The surface covered by this nanobody was made of two helical stretches and their adjoining loops, with hydrophobic side chains in the middle and several acidic ones around the rim. It belonged to an aspartate aminotransferase family protein from Actinomycetota, of which the sequence here may be a single domain.

Target: MEQTLAVAAGAEEAIGRLDYVEMVRPRQLSVVTFRRIGWTPQEYQEWSESLLRAHFAFVTPTRHGEETVARFAIVNPRTTREDIVAILETMA

Starting nanobody: QVQLVESGGGLVQAGGSLRLSCAASGSSLSRYIAGWYRQAPGKQRELVAAINSHGSTNYADSVKGRFTLSRDNAKNTVYLQMNSLKPEDTAVYYCNVFRRREYWGQGTQVTVSS

Every structure and binding verdict here came from computation, not experiment. Residues are numbered sequentially along each chain, without an antibody numbering scheme. Each mutant was built on and compared with the reference, meaning the best design up to that point.

The first mutation, N52Y, replaced a CDR2 asparagine that lay against the target's Phe56 and Ala86. The prediction was a regression from the reference. Tyrosine also reached target Asp83 and Ile87, but the binder's Ala50 lost Phe56 and its His54 shifted from Val85 and Ala86 to Asp83, suggesting that the ring displaced its neighbours.

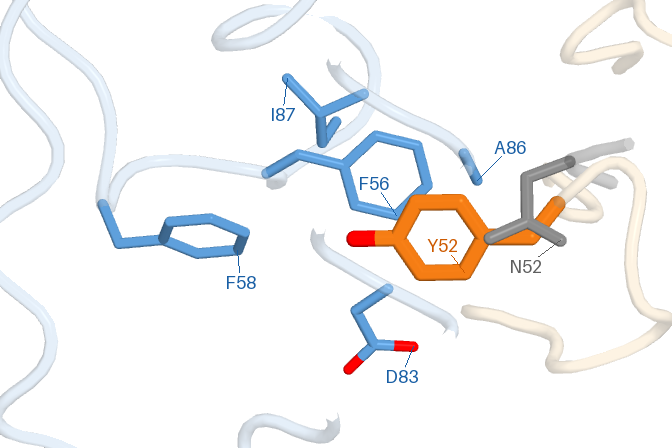
N52Y near target Phe56, Asp83, Ala86 and Ile87, with the old side chain gray, the new one orange and target residues blue. The close-ups each come from a single predicted structure, whose polar contacts are dashed; some don't hold up in repeat predictions, and the text doesn't count them.

R31L+H54S changed Arg31 in CDR1, which had no stable partner, and His54 in CDR2, which rested on target Glu82, Val85 and Ala86. The modelled grip was tighter than before, and this mutant became the reference. Leu31 only grazed target Glu89 and Thr90, while Ser54 kept Glu82 and, along with binder Asn52, hydrogen-bonded to Asp83. Those bonds may explain the gain, although neither mutation was tested alone.

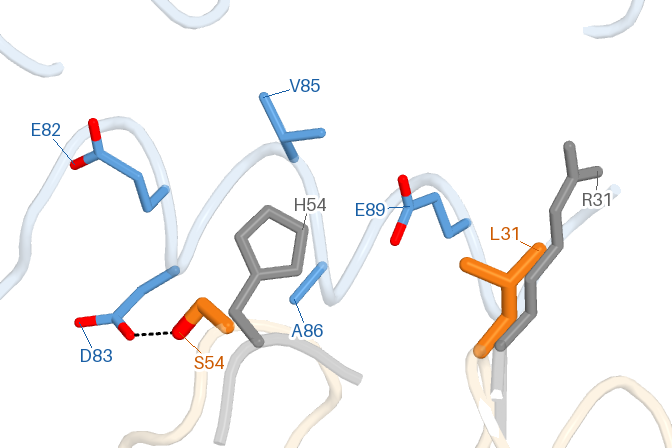
R31L+H54S with target Glu82, Asp83, Val85, Ala86 and Glu89.

In S53I+E102L, the original CDR2 serine hydrogen-bonded to target Glu89, and the CDR3 glutamate bonded to target Ser50 and formed a salt bridge with Arg53. Predicted binding came out far weaker than for the reference. The mutant could not be placed reliably on the target, so losing those polar interactions was only a plausible cause.

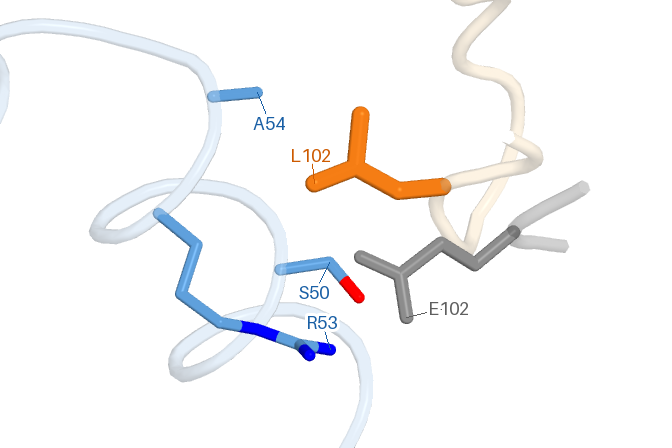
E102L beside target Ser50, Arg53 and Ala54.

I51D+S54M altered two CDR2 residues: Ile51, which brushed target Phe56, and Ser54, which engaged Glu82 and Asp83. Set against the reference, the mutant was predicted to bind much more weakly. Asp51 found no lasting partner, Met54 only skimmed target Glu82 and Ala86, and binder Asn52 came off Phe56. The missing hydrogen bond could have been responsible, as could a charge at a position that usually faces the nanobody's core.

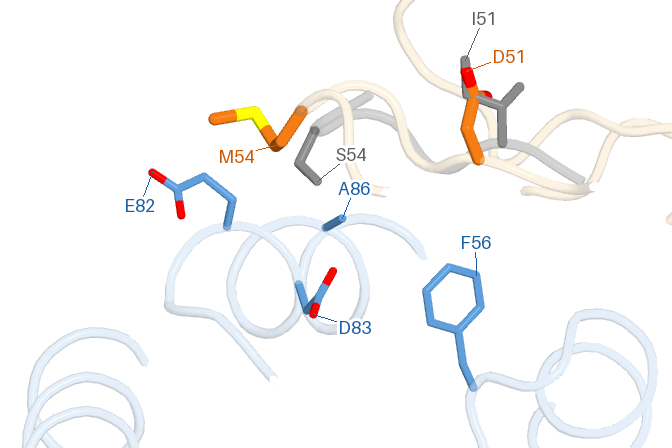
I51D+S54M with target Phe56, Glu82, Asp83 and Ala86.

R100F replaced a CDR3 arginine that sat near the target's like-charged Arg36, but also paired with Glu43, touched Met91 and Ala92, and bonded backbone to backbone with Thr90. The mutation reduced computed binding. Phenylalanine met only target Trp39, so relief from repulsion apparently did not repay the lost network.

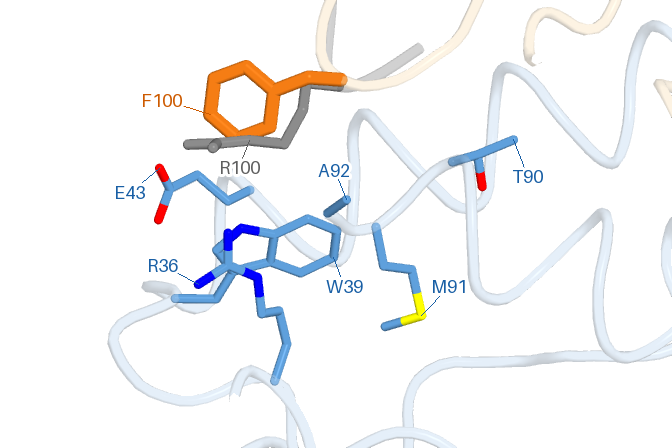
R100F among target Arg36, Trp39, Glu43, Thr90, Met91 and Ala92.

F98Y+E102Y put tyrosines in CDR3 at Phe98, which lay on target Trp47, Ser50 and Thr90, and at Glu102, the partner of Ser50 and Arg53. The prediction was essentially no change from the reference, which was kept. Tyr98 held the same partners and Tyr102 leaned on target Glu46. New packing on target Leu51 and Arg53 may have offset lost polar contacts, including CDR2's bonds to Asp83.

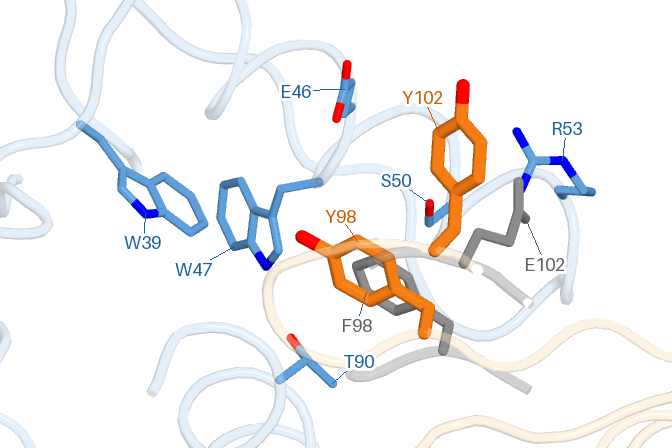
F98Y+E102Y with target Glu46, Trp47, Ser50, Arg53 and Thr90.

N58M changed a CDR2 asparagine that hydrogen-bonded to the target backbone at Ala54 and His55 and nestled against His55 and Phe56. The expected grip was looser than before. Methionine preserved the packing but could not replace the amide's hydrogen bonds, which was the likely cost. Binder Glu102 also lost its bond to target Ser50.

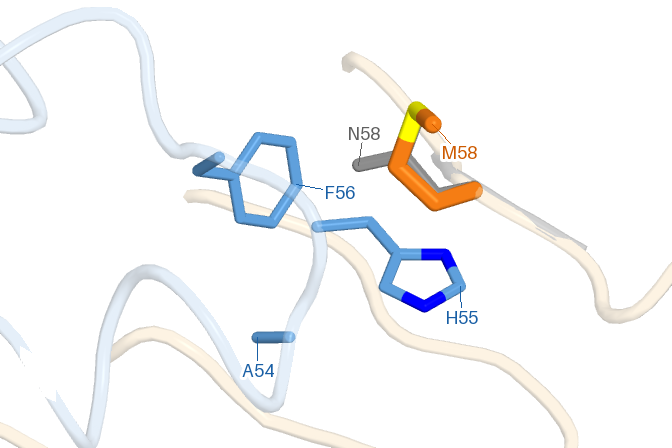
N58M beside target Ala54, His55 and Phe56.

L31F enlarged the CDR1 leucine that lightly touched target Glu89 and Thr90. Modelled binding came out about equal to that of the reference, and leucine stayed. The ring settled against Glu89, but packing on a charged rim residue seemed to be worth little.

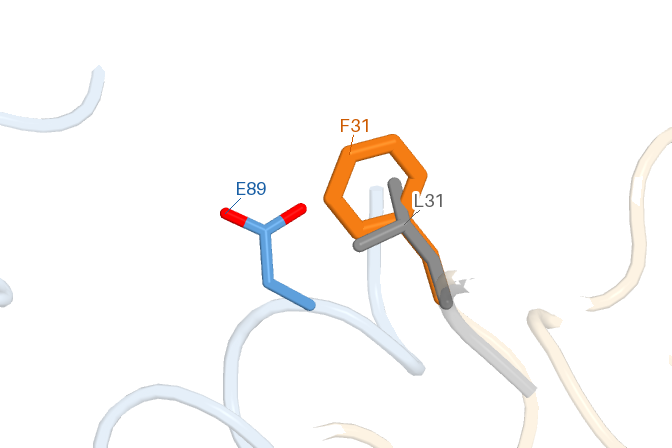
L31F next to target Glu89.

S54N exchanged the serine that touched target Glu82 and bonded to Asp83. Compared with the reference, the mutant was predicted to bind more weakly. Asparagine kept the Asp83 bond and made another to the Glu82 backbone, so the contacts did not explain the loss.

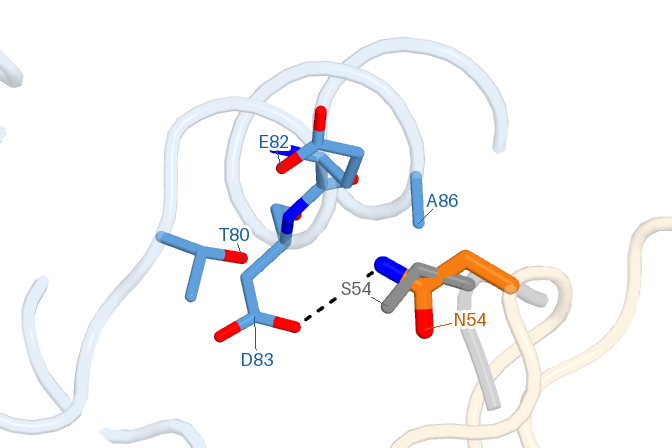
S54N with target Thr80, Glu82, Asp83 and Ala86.

I33L swapped the CDR1 isoleucine lying on target Phe56 and Thr90 for its isomer. This boosted predicted binding, and the mutation was carried forward. Leucine gave up Thr90, retained Phe56 and reached target Leu51 and Ala54, while binder Phe98 picked up Glu46. Moving the branch one carbon outward probably fitted the hydrophobic centre better.

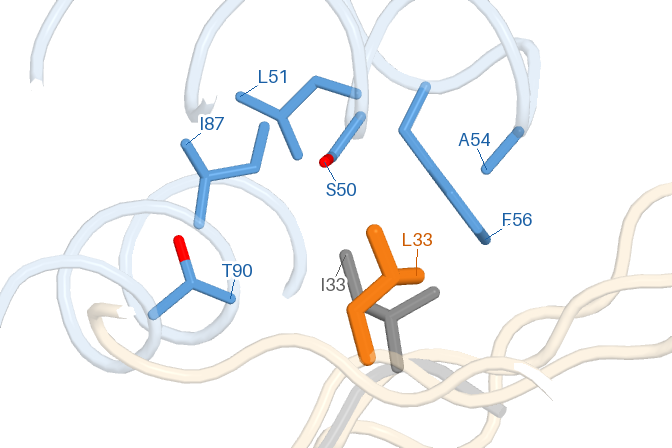
I33L among target Ser50, Leu51, Ala54, Phe56 and Thr90.

L31V+F98L shortened Leu31, in glancing contact with target Glu89, and Phe98, which spanned target Glu46, Trp47, Ser50 and Thr90. The computed result was a step back from the reference. Val31 remained marginal, whereas Leu98 gained target Leu51 but lost Glu46 and Trp47. The missing aromatic contact was the likelier cause, though the pair did not isolate it.

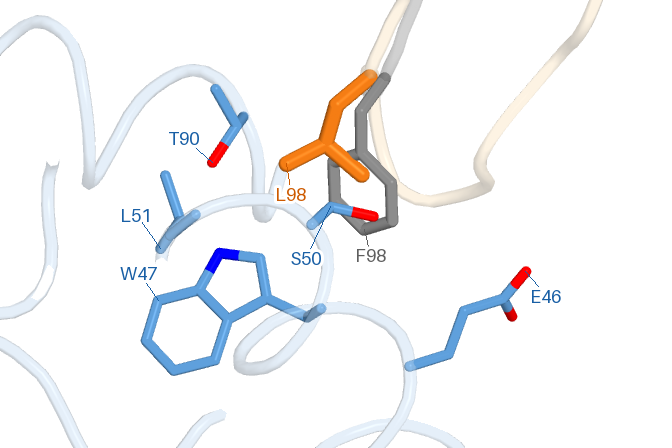
F98L with target Glu46, Trp47, Ser50, Leu51 and Thr90.

S54D substituted aspartate for the serine facing target Glu82 and Asp83. The predicted grip was far looser than before. Asp54 scarcely met Glu82 and Ala86, and both it and binder Ser56 were left without bonds to Asp83. Repulsion from the two target carboxylates was the natural reading.

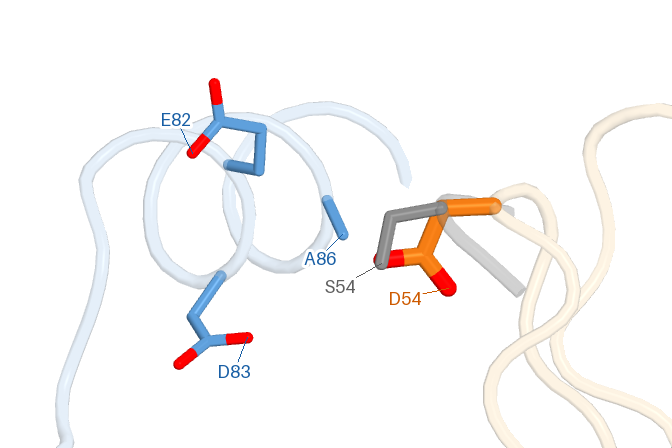
S54D near target Glu82, Asp83 and Ala86.

R101S replaced a CDR3 arginine that only just reached target Glu46. Computed binding came out level with the reference, so arginine was retained. Serine made no persistent contact, consistent with a position that contributed little to the interface.

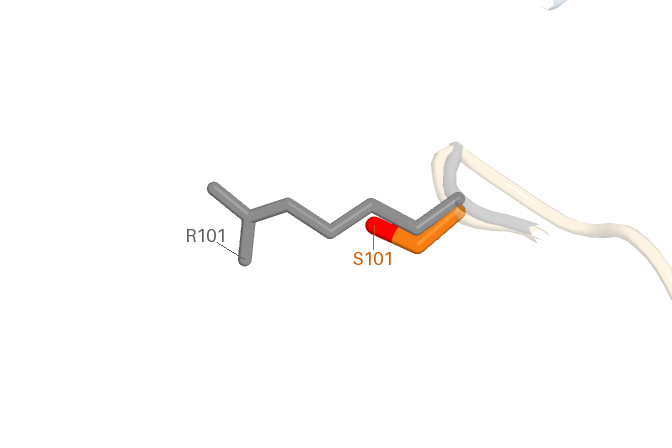
R101S, with no target residue close enough to be drawn.

I51T+F98P changed Ile51, at the edge of target Phe56, and Phe98, seated on target Glu46, Trp47, Ser50 and Thr90. Relative to the reference, the mutant was expected to bind far more weakly. No dependable complex emerged to inspect. Proline may have distorted CDR3 as well as removing the aromatic ring, but the threonine could also have contributed.

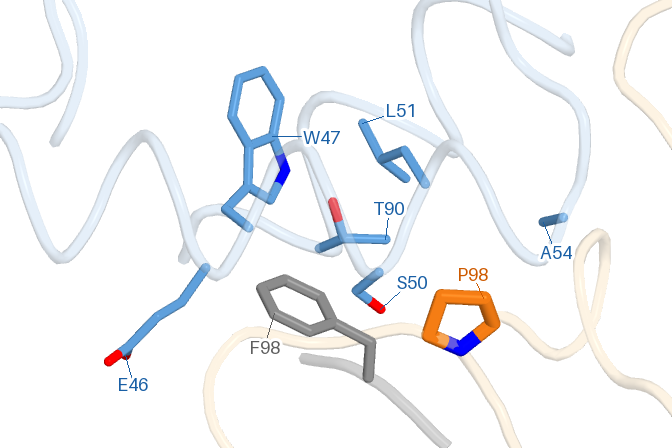
F98P with target Glu46, Trp47, Ser50 and Thr90.

N52L replaced the CDR2 asparagine that by then touched target Phe56 and Ala86 and hydrogen-bonded to Asp83. It strengthened modelled binding, and the mutant became the reference. Leucine traded that bond for packing across Phe56, Asp83, Ala86 and Ile87. Tyrosine had reached the same residues in the starting design, so leucine's advantage probably lay in fitting without costing its neighbours their contacts.

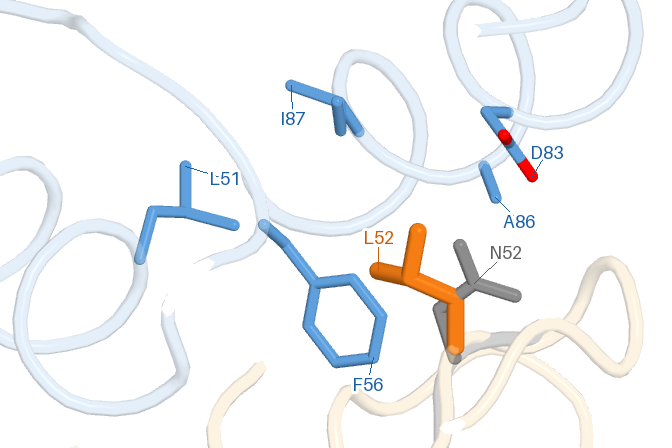
N52L among target Leu51, Phe56, Asp83, Ala86 and Ile87.

F98W enlarged the CDR3 ring resting on target Glu46, Trp47, Ser50 and Thr90. The prediction was a decline from the reference. Tryptophan kept those partners, but binder Arg99 lost its salt bridge to target Glu89 and binder Glu102 came off Glu46, as though the extra bulk had shifted the loop.

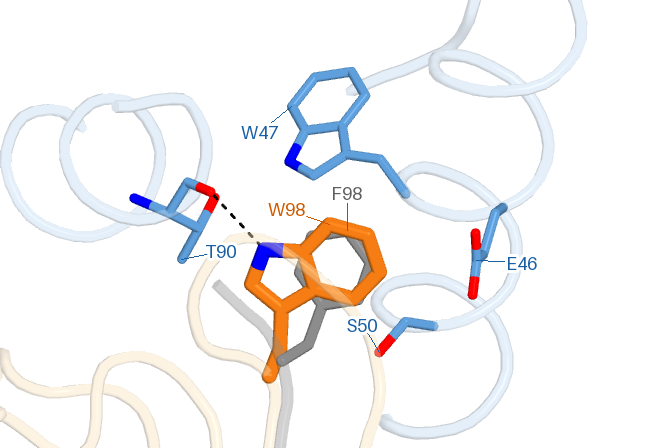
F98W with target Glu46, Trp47, Ser50 and Thr90.

The best design overall was therefore R31L+I33L+N52L+H54S, with a confidently modelled interface and far better predicted binding than the starting nanobody.

Final nanobody: QVQLVESGGGLVQAGGSLRLSCAASGSSLSLYLAGWYRQAPGKQRELVAAILSSGSTNYADSVKGRFTLSRDNAKNTVYLQMNSLKPEDTAVYYCNVFRRREYWGQGTQVTVSS

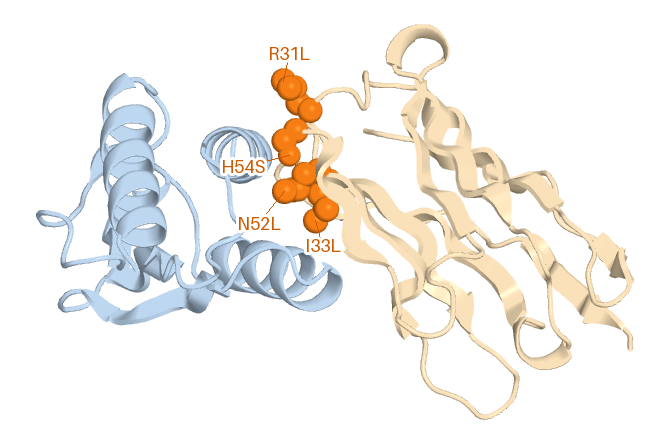
The final complex, with the target pale blue, the binder pale orange and side chains that differ from the start as orange spheres.

The predictions favored medium-sized hydrophobic side chains over the target's Leu51, Ala54, Phe56 and Ile87, best supplied by leucines at binder positions 33 and 52. They also favored phenylalanine at 98 against target Trp47, with tyrosine tolerated in a double mutant. Around that centre they preferred specific polar partners: a small, neutral serine at 54 for target Asp83, asparagine at 58 for the backbone of target Ala54 and His55, and arginine at 100 beside the end of the target chain. Binder positions 31 and 101 looked permissive.

The changes to avoid, by these predictions, were an acid at binder position 54, larger rings such as tyrosine at 52 or tryptophan at 98, and hydrophobic replacements at 58, at 100, or at 53 and 102 together. Polar residues at 51 and non-aromatic ones at 98 were also suspect, though they were seen only alongside other mutations.